# Fitting a nanobody to a Flavobacterium lipocalin

The target, a lipocalin family protein from Flavobacterium: MKKIFTLALGFLVLASCSSDDNGSSIDASKFTDKKWYAVSIKVLGQTIPADSDYPECGREYIMFKTGGVFATSYFNEDCQEFVEVGSWVLDGKTIATNQDGSITNAKIKKLTDTQLQVTTQEDYNEDGKTETITLLLSSN

The starting nanobody: EVKLVESGGGLVQPGGSLRLSCAASGSTLFNGIMGWYRQTPGKQRDLVADIINPDFIIYGDSVKGRFTISRDNTKNTVYLQMNSLKPEDTAVYYCYGLSIILRHYWGQGTQVTVSS

The site combined hydrophobic strand residues of the target, including Ala38, Ile48, Ile62, Ile133 and Leu135, with acidic loops around its Asp53 and Tyr124. Numbering is sequential along each chain, not an antibody scheme. All structures and effects on binding are a prediction model's presumably reasonable guesses, not measurements.

## CDR1 and CDR2

The first design combined the nanobody edits Asn31Leu and Asp50Ile. Asn31 had grazed target Asp51 and Asp53, and Asp50 had grazed target Tyr124. Predicted binding was essentially unchanged, so the starting nanobody remained the running best. Ile50 packed against Tyr124 while Leu31 found no stable partner, so a small gain and loss may have cancelled.

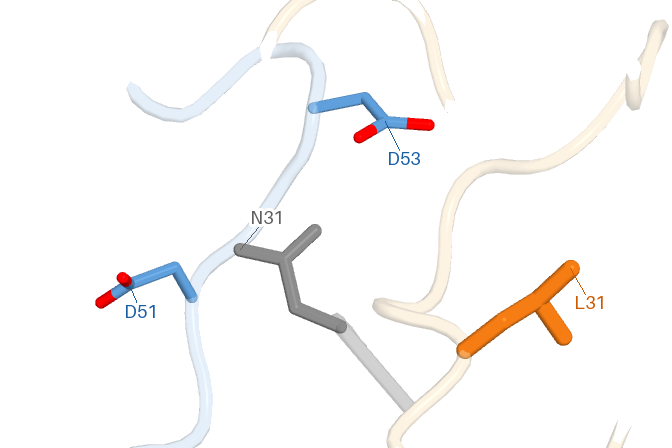
Asn31Leu near target Asp51 and Asp53, with the old side chain gray, the new one orange and target residues blue. Only one of the repeated predictions is pictured each time, with dashes for its possible hydrogen bonds; the discussion ignores those that don't recur across predictions.

## CDR3 and the strand surface

Ile33Leu and Ile101Phe came next. Ile33 had rested on target Val43 and Tyr124, and Ile101 on target Ile62 and Thr72. The modelled interface improved, and both edits were carried forward. In a shifted pose, Leu33 met target Leu44, while Phe101 spread across target Ala38, Glu60, Tyr61, Ile62, Thr72 and Leu137. The ring probably covered this largely nonpolar surface better, though its contribution was not isolated.

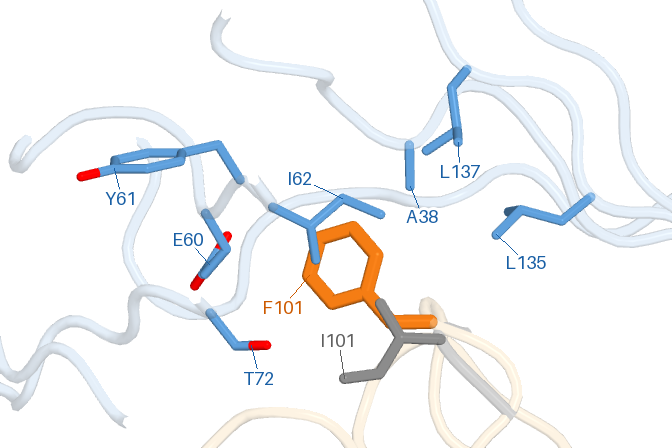
Ile101Phe among target Ala38, Tyr61, Ile62, Thr72 and Leu137.

Leu102Trp replaced a side chain lying on target Ile133 and Leu135, and Tyr105Asn one without a lasting contact. This design scored about level with the running best and was set aside. Trp102 kept Leu135 and reached target Ile62, Thr104, Ala106 and Val118, suggesting room for a larger hydrophobe but little benefit from it.

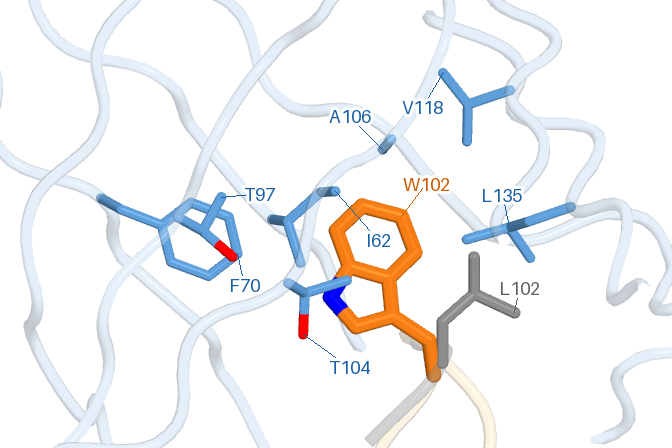
Leu102Trp with target Ile62, Thr104, Ala106, Val118 and Leu135.

## CDR1 at the acidic loop, with CDR3 alongside

Asn31Tyr was paired with His104Ala. In the running best, Asn31 hydrogen-bonded to the backbone of target Asp51, and His104 leaned on target Tyr124. Predicted binding was weaker. Tyr31 hydrogen-bonded to target Glu60, but Ala104 only brushed target Ser102, and the pose moved, costing nanobody Ile100 and Phe101 some packing. Those losses may have outweighed the new bond.

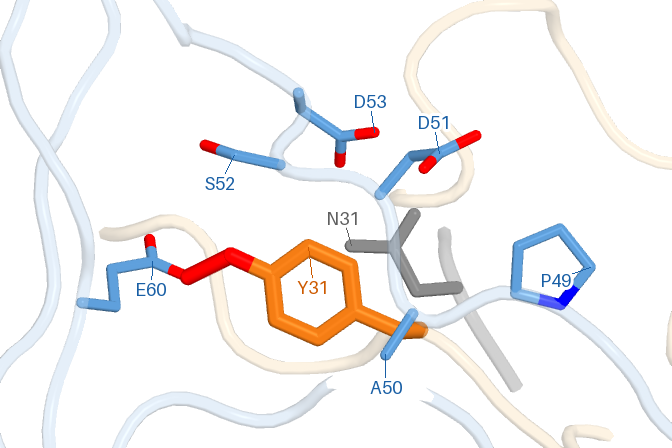
Asn31Tyr beside target Ala50, Asp51, Ser52 and Glu60.

Phe30Arg and Leu102Arg replaced a ring lying against target Asp53 and the leucine on target Ile133 and Leu135. The modelled interface deteriorated sharply. The nanobody shifted, and neither arginine made more than a glancing contact. Giving up hydrophobic packing without gaining a salt bridge was the likely cost.

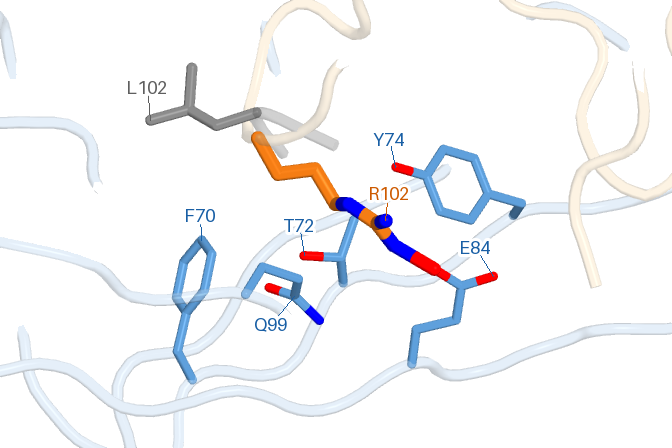
Leu102Arg near target Phe70, Thr72, Tyr74, Glu84 and Gln99, with the old binder laid onto the new pose.

Ser27Ile and Phe30His changed two residues that both touched target Asp53. The design scored below the running best. Ile27 reached target Tyr74, and His30 lay against target Asp53 and Tyr54, contacts that did not explain the decline.

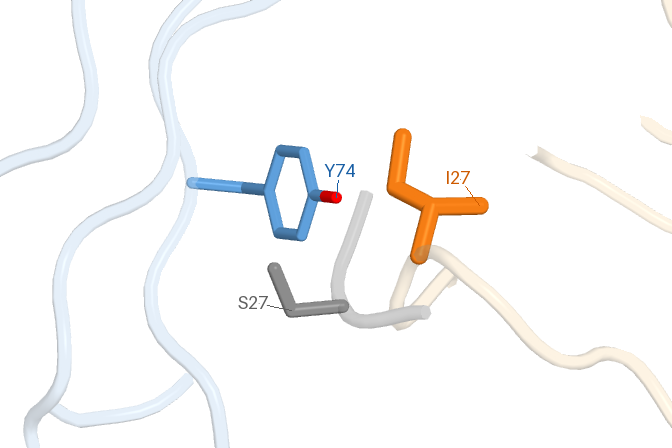
Ser27Ile beside target Tyr74, with the old binder superposed on the new pose.

Asn31Arg and Leu98Trp altered the residues meeting target Asp51 and Ile133, respectively. Predicted binding weakened. Arg31 formed a salt bridge with target Asp53, and Trp98 touched target Glu122, Tyr124 and Ile133. However, the pose changed and nanobody Leu102 came off target Ile133 and Leu135, perhaps displaced by the bulky indole.

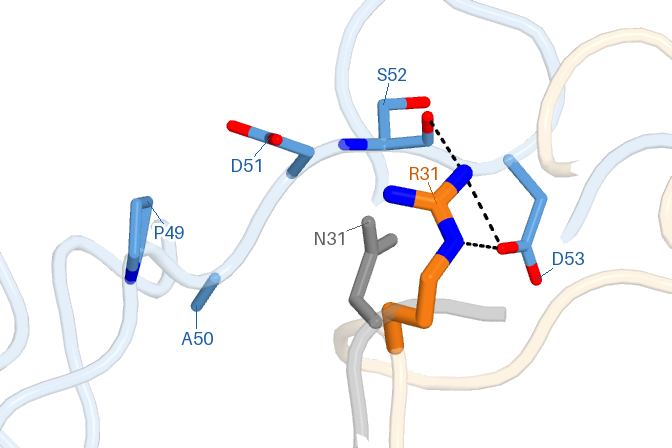
Asn31Arg with target Asp51 and Asp53.

Ser99Arg changed a residue just reaching target Ile41, while Phe101Ile removed the ring spread over target Ala38, Tyr61, Ile62 and their neighbours. The result scored far below the running best. Arg99 paired with target Asp53 in a shifted pose, but Ile101 retained only Ile62. This fitted the idea that the ring mattered, although the arginine could also have done harm.

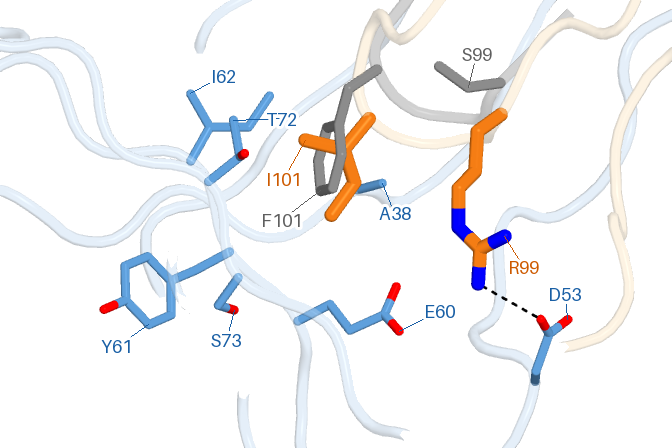
Phe101Ile and Ser99Arg with target Ala38, Asp53, Tyr61, Ile62 and Thr72.

Thr28Ser and Asn31Lys followed. Thr28 had skimmed target Asp53, and Asn31 had bonded to the backbone of target Asp51. Predicted binding was much stronger, and this became the running best. Ser28 settled against target Glu60 and Phe75, hydrogen-bonding to the former and to the backbone of the latter, while Lys31 rested on target Ala50. A small hydroxyl finding polar partners plausibly helped, as might a positive charge near the acidic loop.

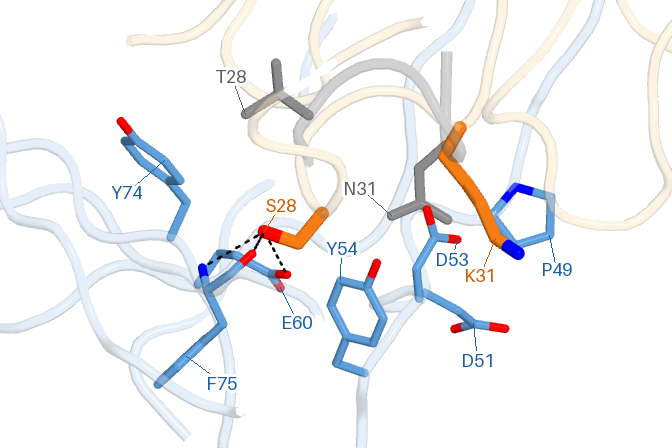
Asn31Lys and Thr28Ser with target Asp51, Asp53, Glu60 and Phe75.

Ser28Thr and Lys31Ile then changed those same residues, which had met target Glu60, Phe75 and Ala50. The modelled interface deteriorated. Thr28 kept the hydrogen bonds, whereas Ile31 had no persistent contact. Those bonds alone were apparently not enough, and either the extra methyl or the lost lysine could have mattered.

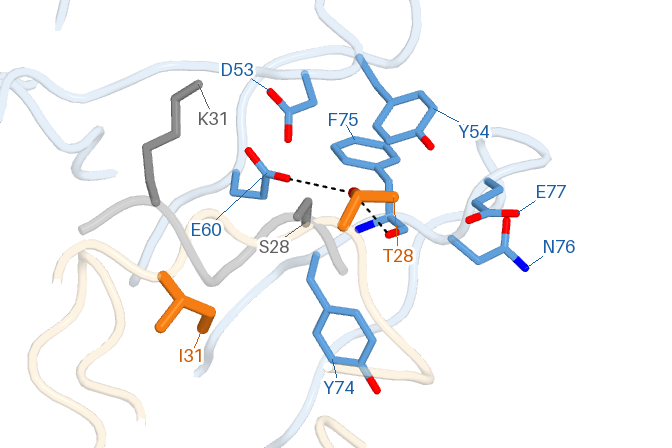
Ser28Thr and Lys31Ile with target Tyr54, Glu60, Phe75 and Asn76.

## CDR3 and the target's Tyr124 loop

Leu98Arg and Leu102Val replaced leucines that shared target Ile133 and touched its Val43 and Leu135, respectively. Predicted binding was far weaker. Arg98 made a salt bridge with target Glu122, but Val102 scarcely reached the surface, and in the altered pose nanobody Ser28 lost its bond to target Phe75. Again, an ion pair seemed a poor exchange for nonpolar packing.

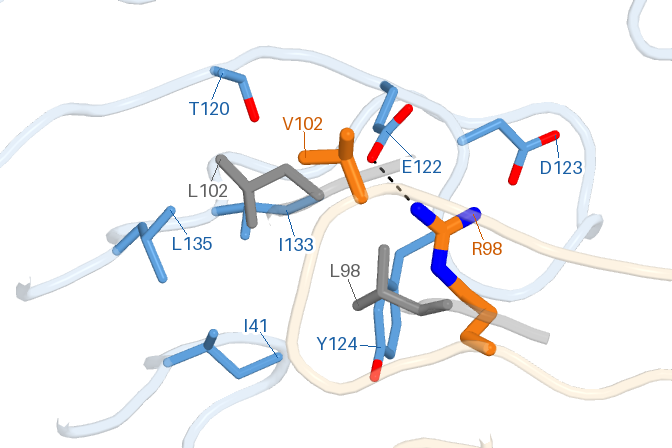
Leu98Arg and Leu102Val with target Glu122, Tyr124, Ile133 and Leu135.

Phe30Ile came with Tyr96Phe. Phe30 had no consistent partner at this stage, and Tyr96 lay on target Tyr124. This design scored well below the running best. Phe96 touched target Tyr124 and Asn125, and Ile30 remained unengaged, but nanobody Ser28 lost part of its hold on target Glu60 and Phe75. The large drop may therefore have been indirect, through the shape of CDR1.

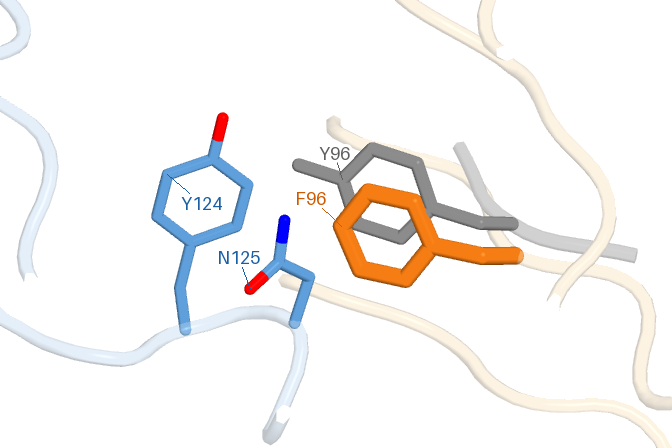
Tyr96Phe beside target Tyr124 and Asn125.

## CDR1 and its neighbouring loops

Phe30Asp replaced the same unengaged ring, and Lys31Asn the lysine on target Ala50. The modelled interface deteriorated badly. Asn31 regained its bond to the backbone of target Asp51, but Asp30 sat close to target Asp53, and nanobody Ser28 lost target Glu60. Repulsion between carboxylates probably contributed.

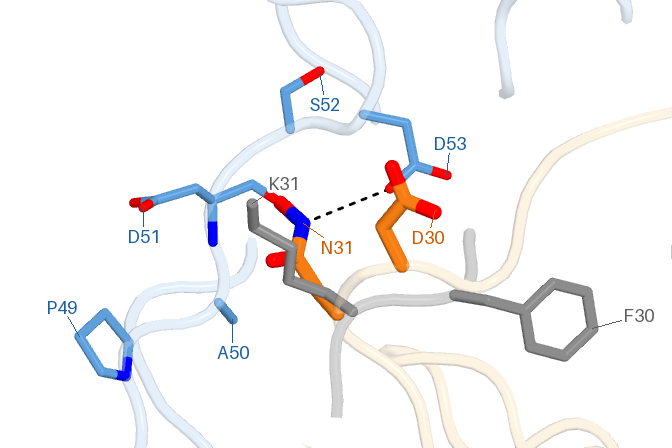
Lys31Asn and Phe30Asp with target Ala50, Asp51 and Asp53.

Ser27Ile was next combined with Phe56Tyr. Ser27 had lightly touched target Phe75, Asn76 and Glu77, and Phe56 had covered target Leu44 and Gln46. Predicted binding was much weaker. Tyr56 kept both partners and Ile27 made only marginal contacts, while nanobody Ser28, Leu33 and Ile52 lost packing. Both designs carrying Ile27 had fared poorly, suggesting that a branched hydrophobe suited this position badly.

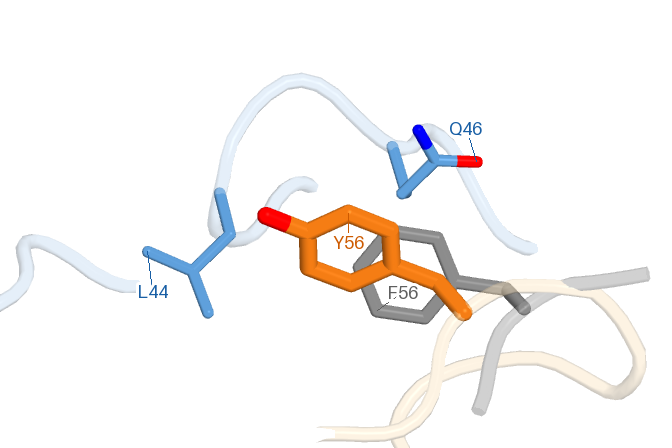
Phe56Tyr beside target Leu44 and Gln46.

Gly32Pro and Leu98Val changed a glycine grazing target Ile48 and a leucine on target Val43 and Ile133. The design scored above the running best and replaced it. Pro32 packed against target Ile41 and Ile48, and Val98 against target Tyr124. The pose shifted, and the backbone of nanobody Gly26 bonded to target Tyr54 and Glu77. Proline may have stiffened CDR1 while adding nonpolar contact, and the smaller valine may have allowed the move.

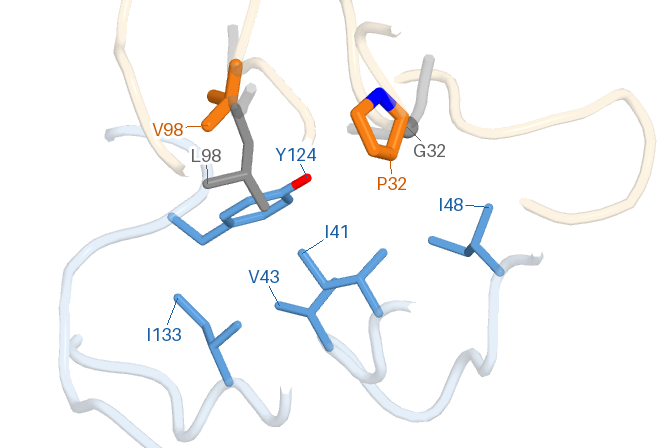
Leu98Val and Gly32Pro with target Ile41, Val43, Ile48, Tyr124 and Ile133.

Ser28Ala removed the hydroxyl from a residue bonded to target Ser52, Asp53, Glu60 and Phe75, partly through its backbone. Its companion, Leu102Asn, replaced the leucine on target Tyr124 and Ile133. The design scored far below the running best. It could not be placed reliably on the target, so no new contacts could be read. Losing polar and hydrophobic anchors together was a plausible cause.

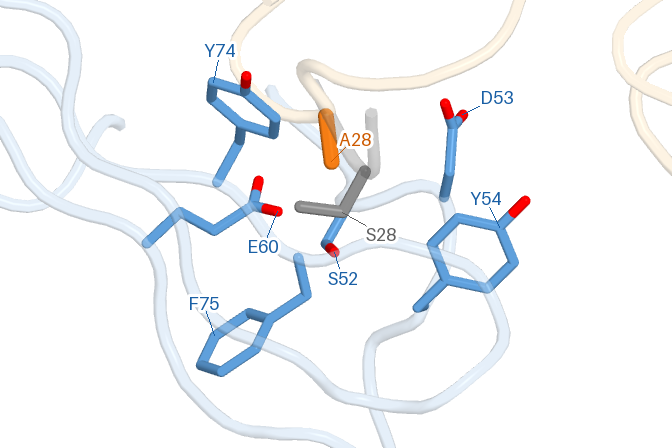
Ser28Ala with target Ser52, Asp53, Tyr54, Glu60 and Phe75.

## The whole interface

The best design overall carried Thr28Ser, Asn31Lys, Gly32Pro, Ile33Leu, Leu98Val and Ile101Phe. It scored far above the start, with a confidently predicted interface.

Its sequence: EVKLVESGGGLVQPGGSLRLSCAASGSSLFKPLMGWYRQTPGKQRDLVADIINPDFIIYGDSVKGRFTISRDNTKNTVYLQMNSLKPEDTAVYYCYGVSIFLRHYWGQGTQVTVSS

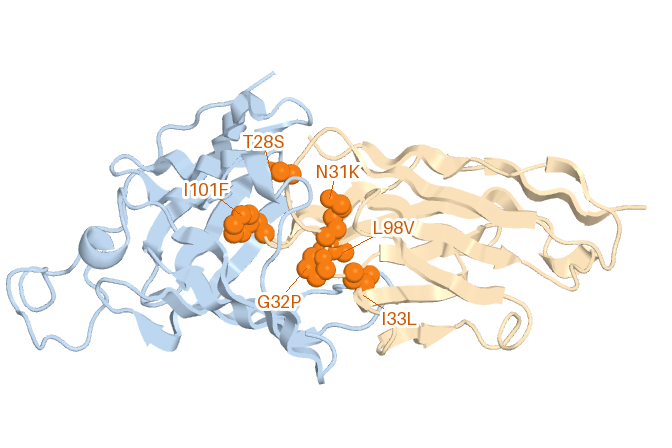
The final complex, with the target pale blue, the nanobody pale orange and side chains that differ from the start as orange spheres.

Because edits came in pairs, preferences at single positions remain inferences. In CDR1, the predictions favored a small hydroxyl at 28 for target Glu60 and Phe75, lysine at 31, which ended in a salt bridge with target Asp53, and proline at 32 against target Ile41 and Ile48. They also favored keeping Ser27 and Phe30, since every design replacing either lost ground.

In CDR3, they favored an aromatic ring at 101 over target Ala38, Tyr61 and Ile62, a compact hydrophobe at 98 against target Tyr124, and a hydrophobe at least as large as leucine at 102. They disfavored an acid at nanobody position 30, bulk or charge at 98, and short or polar residues at 102. Acidic as the site was, every design that introduced arginine scored lower, even when a salt bridge formed, so the predictions favored preserving the packing over adding ion pairs at its expense.